# Reworking a Minibinder Against a Bacterial Phosphotyrosine Protein Phosphatase I Domain-Containing Protein

The target is a phosphotyrosine protein phosphatase I domain-containing protein from bacteria, and the binder is a minibinder of 75 residues.

Target sequence: MKRTRVLFLCTANSARSQMAEAFLRKHGRGSFEPFSAGLKPSEINPLTIEVMRERGIDLEAEGHRSKGLVEEFLKEQVHVGYLITVCGGAEENCPIYPWAGVREFWDLEDPAALEGSRDERLALFREVRDRIESRVMDFVEEHSQNSRREPD

Starting binder sequence, the first template: NPLAEKAKEVFDESIKEVNELIERGKDVSEDEFAKLMIKIYEDMIKFWDVGDKEVKKKMAELQKKLAEAAKKILQ

In silico complex, binder last:
């Protein structure tokens, strides 16, 4: 059975795209092969790790890491069924990827950009996490319905 | 700042190259576009932390140009 490849992109692959990859793995019912990458990869944000653990997901134990779009995807010519860019603002602010079937833009605030106390930053990470989980679940439902209703 | 001046030079050249691909549109292969994208992204990574305001402006312009090119070449 062939799973649909989904690539989540943001700039650093340290927060939003990591969350989306993990939630699609959790909620995708084995129908998807999720990946994430960033243009300028860095460490996974410690607050990302913390808020995902609150949802029973241990990113470190599951082998999550920040991955480089250029080295691991562009140069390897990895073809994906869906490209989902998770940068905030406008779609043109996101990295481009040529080998994708369907392209979606999820306008999600960068939780790491907030200047504030730890509690304020953590609250934003939780809010963005919950938005991403909800959007992933909608994505799974939309894809499953489309596949069953349009079997061509 | 010599690093900032080099970055501006590199990104000005890259903007010209992307504009040429935009003009060619459908005649540009995905492989040719991908090769230029890889070069541009490697340069963006190289100069990511320069901090110069004009360098950041040129990177943003270049990113918009890449998106425009992708719409014409990949669709």
């Amino acid at each position: 059975m062939k799973r649909t490849r989904v690539l989540f992109l943001c700039t650093a692959n340290s927060a939003r795209s990591q969350m989306a990859e993990a939630f699609l793995r959790k909620h995708g019912r084995g129908s998807f092969e999720p990946f994430s990458a960033g243009l300028k990869p860095s460490e996974i944000n410690p607050l990302t790790i913390e808020v995902m653990r609150e949802r029973g997901i241990d990113l470190e134990a599951e082998g999550h890491r920040s991955k480089g779009l250029v080295e691991e995807f562009l140069k390897e010519q990895v073809h994906v069924g869906y490209l989902i860019t998770v940068c905030g603002g406008a779609e043109e602010n996101c990295p481009i990827y040529p080998w994708a079937g369907v392209r979606e833009f999820w306008d999600l605030e960068d939780p790491a950009a907030l200047e504030g106390s730890r509690d304020e930053r953590l609250a934003l990470f939780r809010e963005v996490r919950d938005r991403i989980e909800s959007r992933v679940m909608d994505f799974v439902e939309e894809h499953s319905q489309n596949s069953r209703r349009e079997p061509d | 700042n010599p690093l900032a001046e080099k970055a501006k030079e590199v990104f000005d050249e890259s903007i010209k190259e992307v504009n040429e691909l935009i003009e060619r549109g459908k005649d540009v292969s995905e492989d040719e576009f991908a090769k230029l994208m890889i070069k541009i992204y490697e340069d963006m990574i190289k100069f990511w932390d320069v901090g110069d305001k004009e360098v950041k402006k040129k990177m943003a312009e270049l990113q918009k140009k890449l998106a425009e090119a992708a719409k014409k070449i990949l669709q």

Every structure and every outcome described here was computed; nothing was measured.

## Y41I with K64H

The first candidate carried two edits. In the template, the binder's Tyr41, on helix 2, lay against the target's Leu39, Val70, Leu74 and Pro95, and its side chain hydrogen-bonded to the backbone of the target's Ile96. Y41I put a smaller, purely hydrophobic side chain there. K64H changed a helix 3 residue that had no steady contact with the target.

The candidate underperformed the template in silico by a wide margin, so the template stayed as it was. Ile41 still reached Val70 and Leu74, but the contacts with Leu39 and Pro95 and the hydrogen bond were gone. His64 touched nothing, as Lys64 had before it. A likely reason is that isoleucine has neither the size nor the polar group of tyrosine.

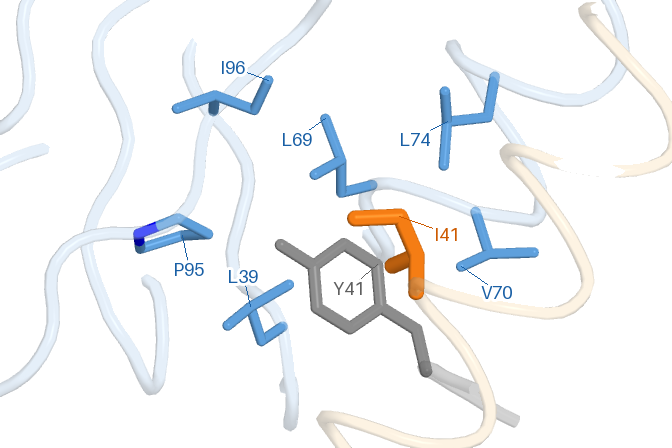
Close-up of Y41I, with the old side chain in gray, the new one in orange and the target's Leu39, Leu69, Val70, Leu74, Pro95 and Ile96 in blue. The close-ups each come from a single predicted structure, whose polar contacts are dashed; the text counts only contacts that most of the models share.

## Y41L with A67I and L74K

This candidate placed leucine at position 41 and also edited helix 3 twice. Ala67 only grazed the target's Ile96, and A67I enlarged it. Leu74, near the binder's C-terminus, rested on the target's Pro98, and L74K replaced it with a charged side chain.

Predicted affinity fell far below the template's, and none of the edits was kept. Leu41 held on to Val70 alone. Ile67 did gain a firmer contact with Ile96, while Lys74 found no steady partner. Charged lysine probably suits a proline surface poorly, but with position 41 altered as well, the loss can't be assigned to one edit.

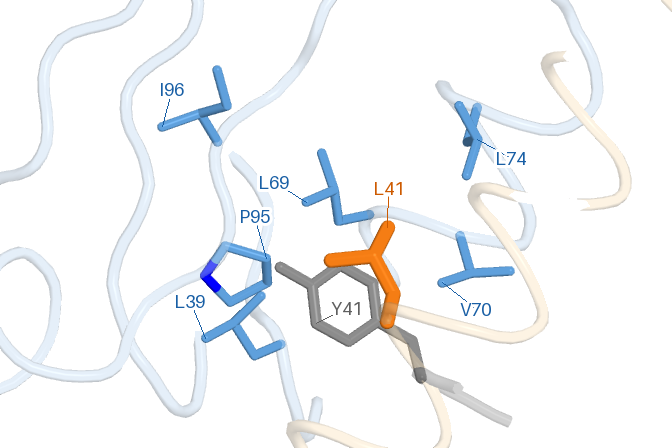
Close-up of Y41L, with the target's Leu39, Leu69, Val70, Leu74, Pro95 and Ile96.

## Y41I with Q63E and A67G

Isoleucine returned at position 41, in different company. Gln63, on helix 3, touched the target's Asn93, and its side chain hydrogen-bonded to the backbone of the target's Cys94; Q63E gave it a negative charge. A67G trimmed the alanine that grazed Ile96.

This was a much poorer predicted binder than the template, which remained in place. Ile41 now touched only Leu74. Glu63 kept the hydrogen bond to Cys94 but lost its contact with Asn93, and Gly67 touched nothing steadily. Since Y41I did badly with two different sets of partners, the shared edit is a reasonable suspect, again perhaps because isoleucine cannot replace tyrosine's bulk and polarity.

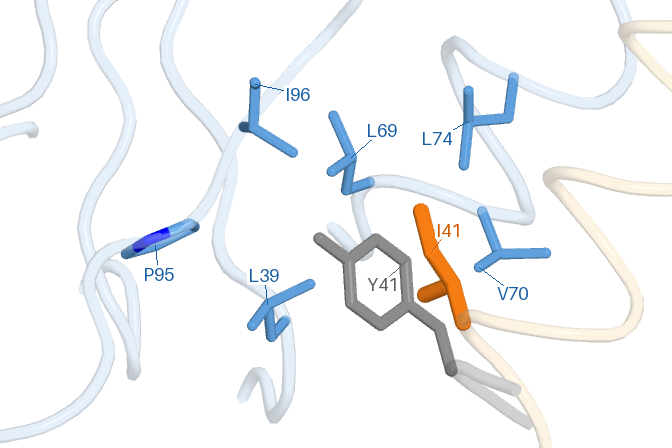
Close-up of Y41I, made alongside Q63E and A67G, with the target's Leu39, Leu69, Val70, Leu74, Pro95 and Ile96.

## Y41R with L74F and Q75Y

Here Tyr41, with its four side-chain neighbors and its hydrogen bond to Ile96, gave way to arginine. L74F put an aromatic ring where Leu74 had met Pro98, and Q75Y altered a terminal loop residue with no steady target contact.

In silico, the candidate fell a long way short of the template, which was retained. The model could not place the binder reliably, so there are no new contacts to interpret. A charged arginine may fit badly among the mostly hydrophobic neighbors of position 41, though the two aromatic edits could also have contributed.

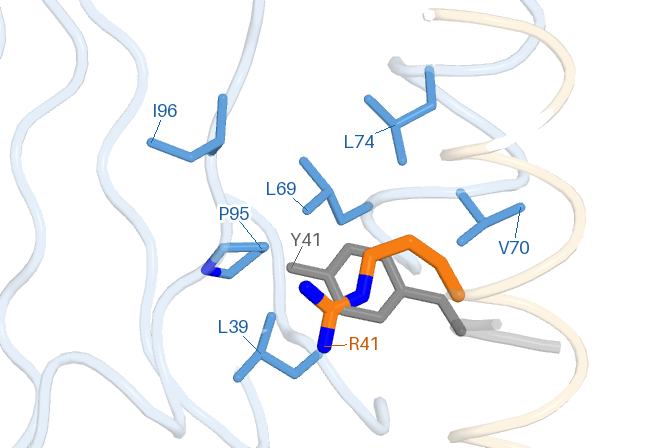
Close-up of Y41R, with the target's Leu39, Leu69, Val70, Leu74, Pro95 and Ile96.

## Y41E with E42R and I45N

Three helix 2 positions changed together. Y41E swapped the tyrosine for an acid. Glu42 formed a salt bridge with the target's Lys75 but also sat near the like-charged Glu71, and E42R reversed its charge. Ile45 lay against the target's Lys40, and I45N made it polar.

Predicted affinity was far lower than the template's, and the template stood. The binder also adopted a different pose. In it, Glu41 touched Cys94, Pro95 and Ile96 and formed a salt bridge with the target's Arg103, Arg42 hydrogen-bonded to the backbone of Glu92, and Asn45 hydrogen-bonded to Arg103. The new polar contacts evidently did not make up for the old arrangement, possibly because these edits removed so much hydrophobic surface.

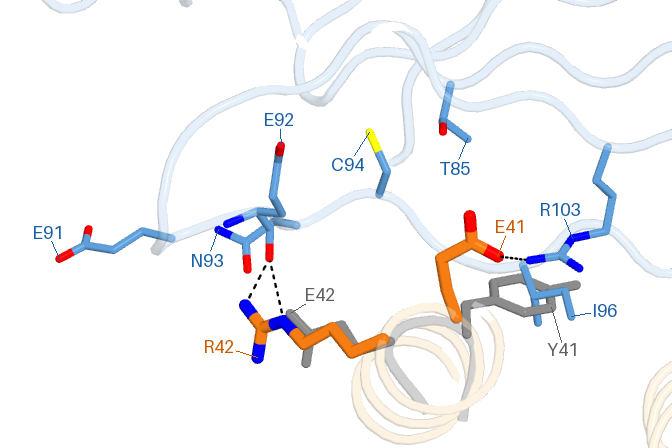
Close-up of Y41E and E42R, with the old binder laid onto the new pose and the target's Thr85, Glu91, Glu92, Asn93, Cys94, Ile96 and Arg103.

## L66A with L74A

Both edits shortened leucines on helix 3. Leu66 made only marginal contact with the target's Ile96, while Leu74 rested on Pro98.

The candidate was a far poorer predicted binder, and the template was unchanged. Ala66 kept the same marginal contact, but Ala74 no longer reached the target. Elsewhere, the binder's Glu30 gained a hydrogen bond to Trp99, Phe33 met Pro98 and Ala34 met Gln77, while Tyr41 lost Val70. Alanine is probably too small to do leucine's work at position 74, although the pairing with L66A leaves some doubt.

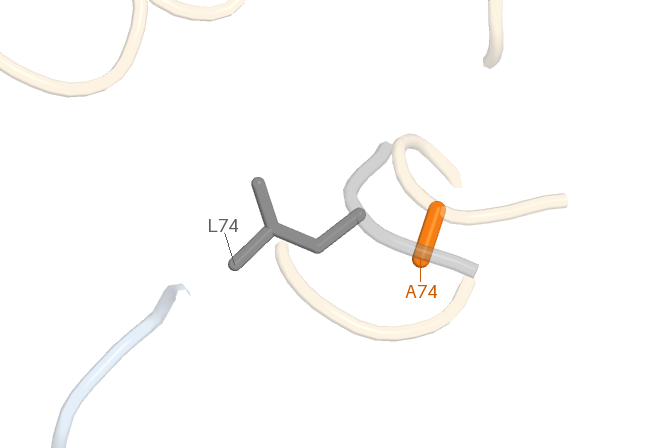
Close-up of L74A, with the old binder laid onto the new pose; no target residue lies close enough to be drawn.

## I38Y with Y41S and L74W

Ile38, on helix 2, lay against the target's Leu74 and Lys75, and I38Y made it larger and aromatic. Y41S cut the neighboring tyrosine down to a small polar residue. L74W placed a bulky ring system opposite Pro98.

The template outperformed this candidate in silico by a large margin and was kept. No reliable placement emerged, so the fate of each contact is unknown. Serine is much smaller than tyrosine and would be expected to leave the contacts of position 41 unfilled, but three simultaneous edits prevent a firm assignment.

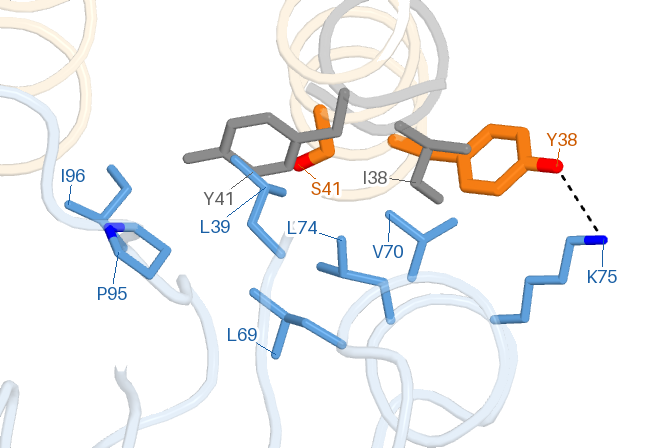
Close-up of Y41S and I38Y, with the target's Leu39, Leu69, Val70, Leu74, Lys75, Pro95 and Ile96.

## K6E with M37F and W48R

K6E reversed a charge on helix 1, away from any steady target contact. Met37, on helix 2, touched the target's Ile96 and Pro98, and M37F exchanged its flexible chain for a rigid ring. Trp48, in the loop after helix 2, covered the target's Thr11, Leu39 and Lys40, and W48R replaced it with a positive charge.

Predicted affinity dropped sharply, and the template carried on unedited. The binder again had no dependable pose. One plausible factor is charge, since Arg48 would face the target's Lys40, but M37F changed a contact residue too.

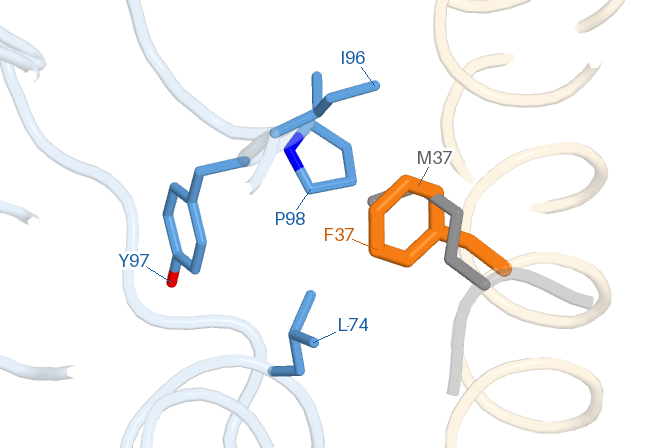
Close-up of M37F, with the target's Leu74, Ile96, Tyr97 and Pro98.

## E42Y with Q63I

Glu42 had mixed surroundings: a salt bridge with the target's Lys75 and an unfavorable neighbor in Glu71. E42Y removed the charge and added an aromatic ring with a hydroxyl group. Q63I replaced the glutamine that touched Asn93 and hydrogen-bonded to the backbone of Cys94 with a hydrophobic residue.

This candidate outperformed the template in silico and became the new template, so both E42Y and Q63I were carried forward. Tyr42 lay against Val70 and Lys75 and hydrogen-bonded to both Glu71 and Lys75. Ile63 kept Asn93 but gave up the hydrogen bond. Elsewhere, Glu30 gained a hydrogen bond to Trp99, Ala34 reached Gln77 and Met37 reached Trp99. Relief of the repulsion between Glu42 and Glu71 may have helped, though the two edits were not tested separately.

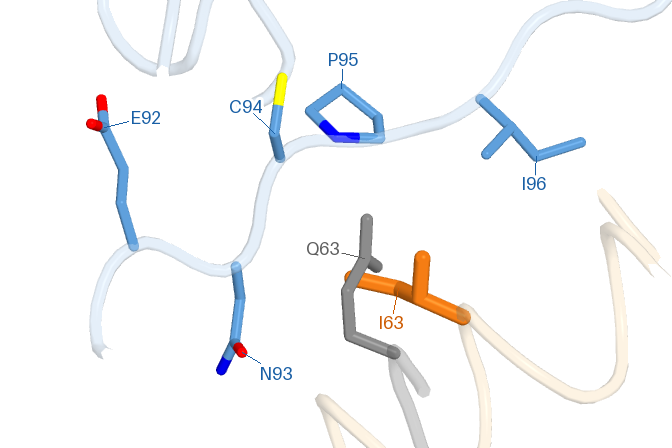
Close-up of Q63I, with the target's Glu92, Asn93, Cys94, Pro95 and Ile96.

## I38E with I45V and W48Q

In the new template, Ile38 touched the target's Val70, Leu74 and Lys75, Ile45 touched Leu39, and Trp48 still covered Thr11, Leu39 and Lys40. I38E introduced an acid, I45V a slightly smaller hydrophobic residue, and W48Q a smaller polar one.

Predicted affinity was essentially level with the template's, and the template was not replaced. Glu38 gave up Leu74 but formed a salt bridge with Lys75. Val45 touched both Leu39 and Lys40, whereas Gln48 made only slight contact with Lys40. The new salt bridge may have offset the contacts lost at position 48, but the combination can't confirm that.

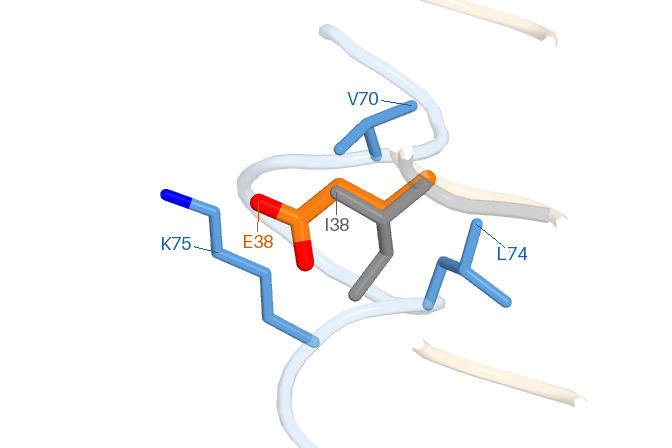
Close-up of I38E, with the target's Val70, Leu74 and Lys75.

## D31E with F33M

Asp31, on helix 2, hydrogen-bonded to the target's Gln77, and D31E lengthened it while keeping its charge. Phe33, close by, made only slight contact with Pro98 and Trp99, and F33M removed its ring.

The candidate was a poorer predicted binder, and the template held. Neither new residue had a steady contact. Losses spread to neighbors: Ala34 let go of Gln77, and Met37 and Leu74 both let go of Trp99. The extra length of glutamate may not suit the hydrogen bond to Gln77, but F33M could share responsibility.

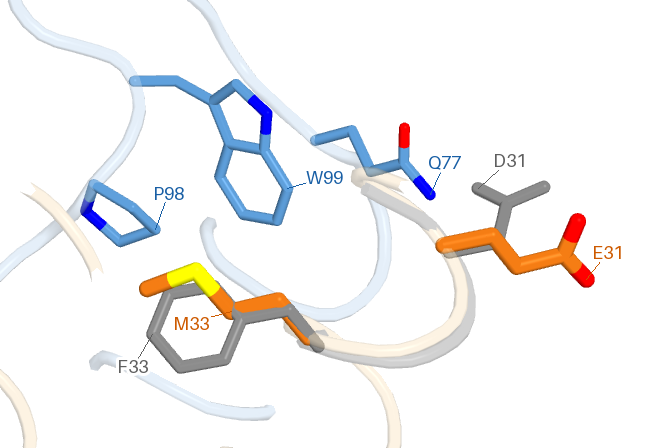
Close-up of F33M and D31E, with the target's Gln77, Pro98 and Trp99.

## Y42F with M59I and L74Y

Tyr42 touched Val70 and Lys75 and hydrogen-bonded to Glu71 and Lys75; Y42F removed only its hydroxyl group. Met59, on helix 3, grazed Asn93 and became isoleucine. Leu74, which now touched Pro98 and Trp99, became tyrosine.

Predicted affinity fell far below that of the template, which was kept. Phe42 retained both side-chain neighbors but neither hydrogen bond. Ile59 lost its slight contact, and Tyr74 kept Pro98 but not Trp99. The missing hydroxyl group accounts for the lost hydrogen bonds, yet how much of the drop came from there rather than from position 74 remains open.

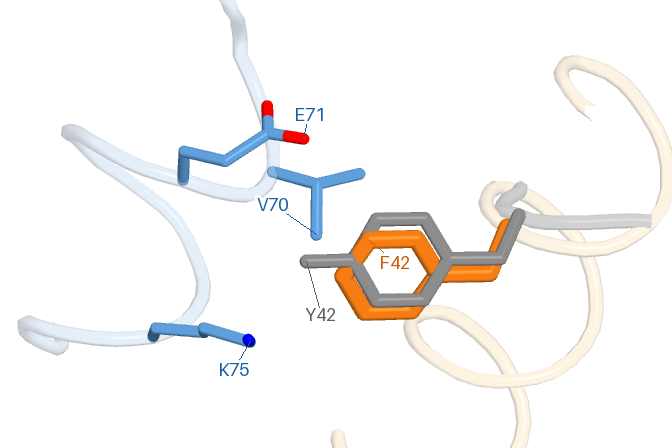
Close-up of Y42F, with the target's Val70, Glu71 and Lys75.

## E30D with I45V

Glu30, on helix 2, hydrogen-bonded to the target's Trp99, and E30D shortened it by one carbon. Ile45 lay against Leu39, and I45V trimmed it slightly.

The outcome was a tie in silico, and the template was left alone. Asp30 kept the hydrogen bond and also lay against Trp99, while Val45 touched Leu39 and Lys40. Both edits preserved the character of the original side chain, which probably explains why so little changed.

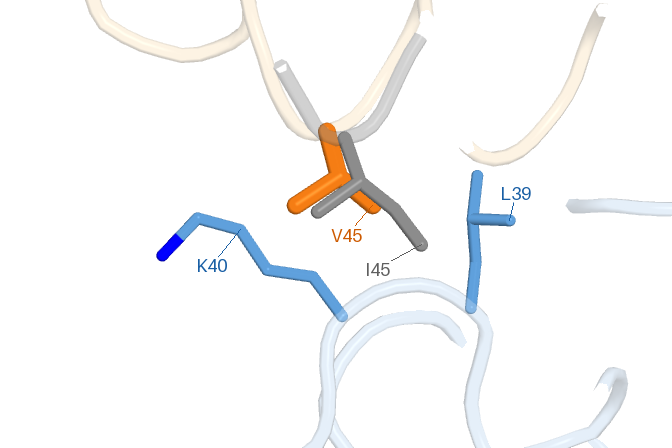
Close-up of I45V, with the target's Leu39 and Lys40.

## K56P with I63L and L66I

All three edits were on helix 3. The backbone of Lys56 hydrogen-bonded to the target's Asn93, and K56P put proline there. Ile63 touched Asn93 and Leu66 touched Ile96; I63L and L66I exchanged one branched hydrophobic shape for another.

Predicted affinity did not move appreciably, so the template remained. Pro56 only grazed Glu92 and Asn93, but the backbone of Ala60 gained a hydrogen bond to Asn93. Leu63 and Ile66 kept their predecessors' contacts. Similar size and polarity at positions 63 and 66 are a likely reason for the steady result.

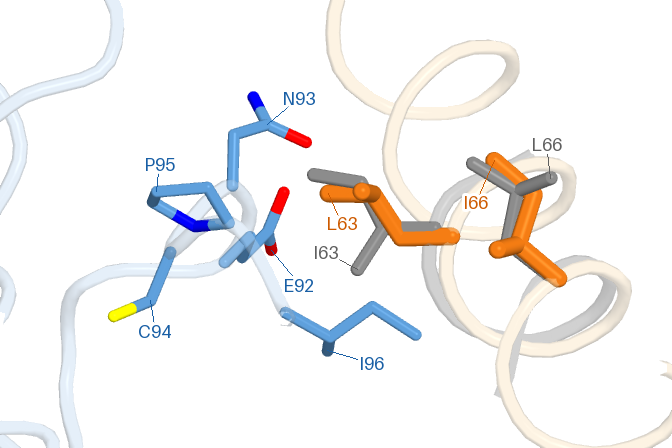
Close-up of I63L and L66I, with the target's Glu92, Asn93, Cys94, Pro95 and Ile96.

## I45V with D49L

I45V appeared once more, this time with an edit in the loop after helix 2. Asp49 formed a salt bridge with the target's Lys40, and D49L replaced the acid with a hydrophobic residue.

This candidate underperformed the template in silico and was set aside. Val45 again touched Leu39 and Lys40, but Leu49 had no steady contact. Because I45V had twice been part of candidates level with the template, the lost charge pairing at position 49 is the likelier cause.

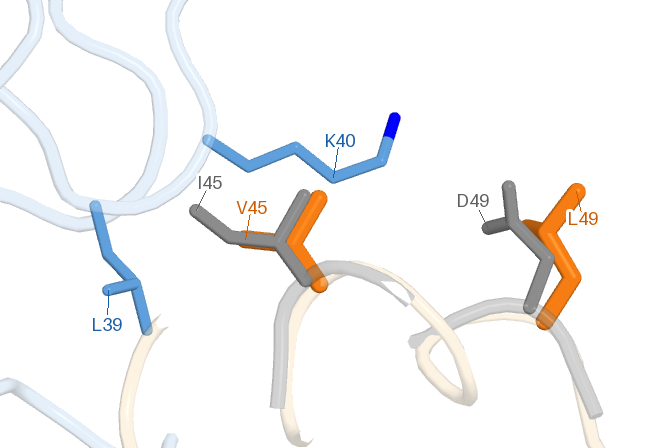
Close-up of I45V and D49L, with the target's Leu39 and Lys40.

## A34M with Y41R and L66F

Ala34, on helix 2, fitted against the target's Gln77 and Trp99, and A34M made it much larger. Y41R again replaced the tyrosine that touched Leu39, Val70, Leu74 and Pro95 and hydrogen-bonded to the backbone of Ile96. L66F enlarged the residue facing Ile96.

The result was a much poorer predicted binder, and the template was retained. No trustworthy pose was found. Arginine's charge at position 41 is one likely problem, and the added bulk at positions 34 and 66 may be another.

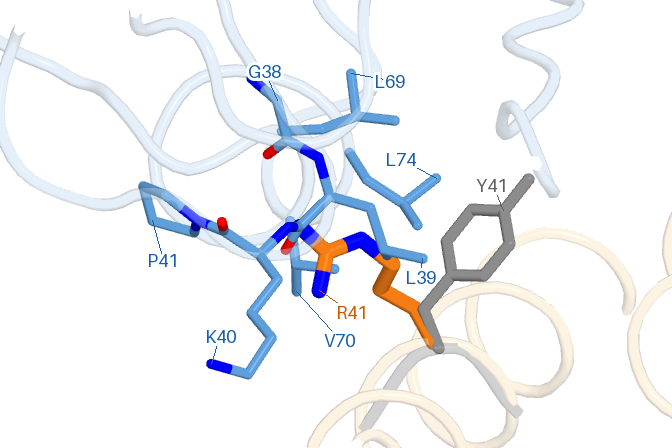
Close-up of Y41R, with the variant laid onto the earlier design's pose and the target's Gly38, Leu39, Lys40, Pro41, Leu69, Val70 and Leu74.

## M37F with W48R and I63E

M37F and W48R came together again, now in the newer template. Met37 there touched Leu74, Ile96, Pro98 and Trp99, and Trp48 covered Thr11, Leu39 and Lys40. I63E put an acid where Ile63 met Asn93.

Predicted affinity was far lower, and the template did not change. As before with this pair, the binder's placement was unreliable. Arg48 near the like-charged Lys40 is a possible cause, but M37F accompanied W48R both times, so the two can't be separated.

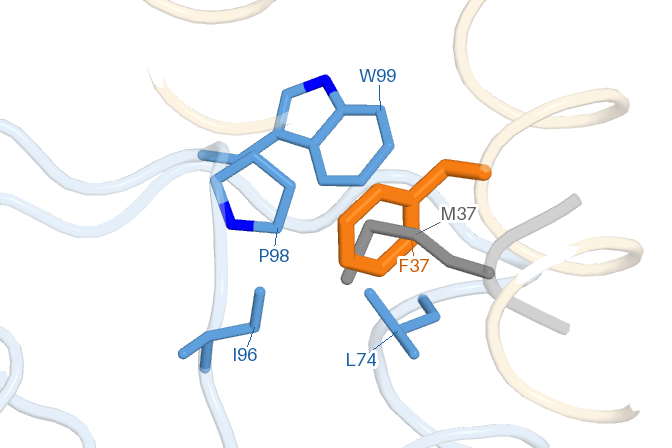
Close-up of M37F, with the target's Leu74, Ile96, Pro98 and Trp99.

## A34D with M59Q

A34D placed an acid where Ala34 had touched Gln77 and Trp99. M59Q made the residue that grazed Asn93 polar.

The candidate ranked as a poorer predicted binder, leaving the template in place. Asp34 hydrogen-bonded to Trp99 and lay against it, but lost Gln77. Gln59 made no steady contact. Glu30 lost its hydrogen bond to Trp99, and Met37 lost contact with the same residue. The larger, charged side chain may have disturbed its neighbors there, though M59Q was also present.

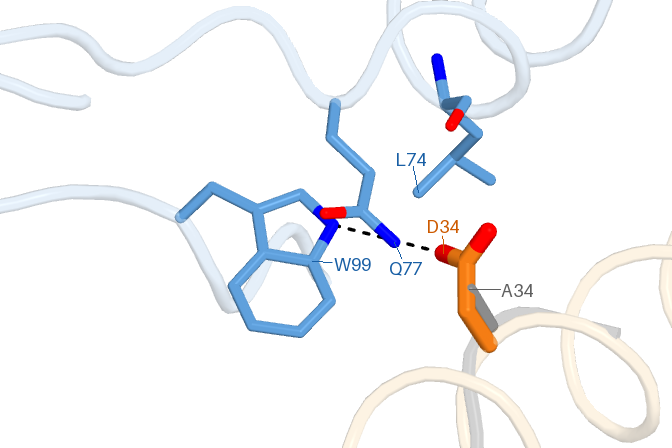
Close-up of A34D, with the target's Leu74, Gln77 and Trp99.

## E30P with I38V and K71R

E30P removed the side chain that hydrogen-bonded to Trp99. I38V slightly trimmed the residue touching Val70, Leu74 and Lys75. K71R exchanged one positive charge for another on helix 3, at a position without steady target contact.

The candidate outperformed the template in silico, and all three edits were adopted. Val38 kept every contact of Ile38. Pro30 only grazed Gln77 and Trp99, and Arg71 still touched nothing steadily. Nearby, Tyr42 gained contact with Glu71, Trp48 with Asn93 and Ala60 with Glu92, while the backbone hydrogen bond from Lys56 to Asn93 disappeared. These contacts don't clearly explain the gain, or which edit produced it.

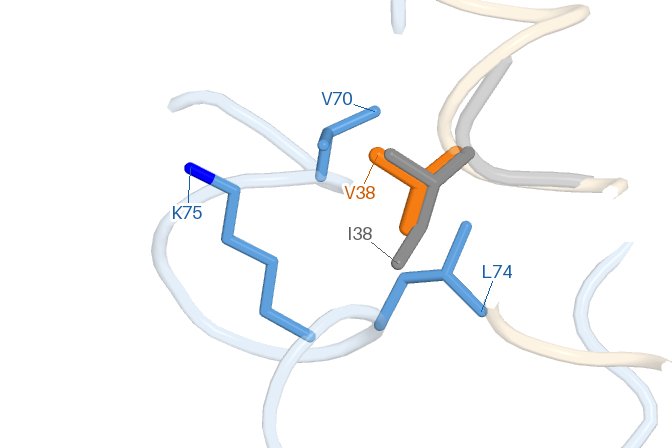
Close-up of I38V, with the target's Val70, Leu74 and Lys75.

## The best design

The last template is the best design overall. It carries E30P, I38V, E42Y, Q63I and K71R, and its predicted affinity is far higher than that of the starting binder.

Best binder sequence: NPLAEKAKEVFDESIKEVNELIERGKDVSPDEFAKLMVKIYYDMIKFWDVGDKEVKKKMAELIKKLAEAARKILQ

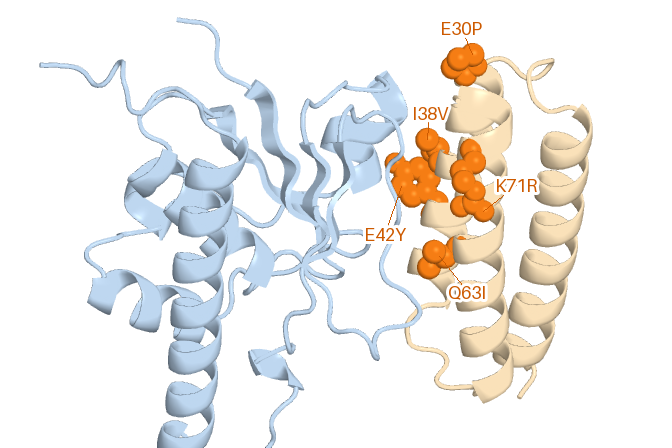
The whole complex, with the target in pale blue, the binder in pale orange and the side chains that differ from the start shown as orange spheres.

## What this target wants from a binder

The predictions favor a binder whose helix 2 carries most of the interface, supported by the following loop and helix 3. Tyrosine at position 41 is the clearest preference. It combines broad contact with Leu39, Leu69, Val70, Leu74 and Pro95 with a hydrogen bond to the backbone of Ile96. Isoleucine, leucine, serine, glutamate and arginine all appeared in much weaker predicted binders, always with other edits. Phenylalanine was not tried, so the value of the hydroxyl group there is unknown.

Position 42 also appears to suit tyrosine, which touches Val70, Glu71 and Lys75 and can hydrogen-bond to the last two. Position 38 does well with a modest hydrophobic residue such as valine or isoleucine; glutamate was tolerated in one combination. Position 45 accepts isoleucine or valine against Leu39. At position 34, small alanine looks safer than aspartate or methionine beside Gln77 and Trp99.

On helix 3, leucine at position 74 is favored against Pro98 and Trp99. Lysine, alanine and three aromatic residues all accompanied large predicted losses, though never alone. Isoleucine or leucine suits position 63 near Asn93, while glutamate appeared only in weaker candidates.

Charge matters mostly at the edges. Asp49 pairs with Lys40, and Asp31 hydrogen-bonds to Gln77; candidates that changed either were predicted to be weaker. Trp48 covers Thr11, Leu39, Lys40 and Asn93, and although glutamine was tolerated there once, arginine is best avoided near Lys40. Met37 is worth keeping as well, since phenylalanine fared badly both times, with the caveat that W48R was always alongside it.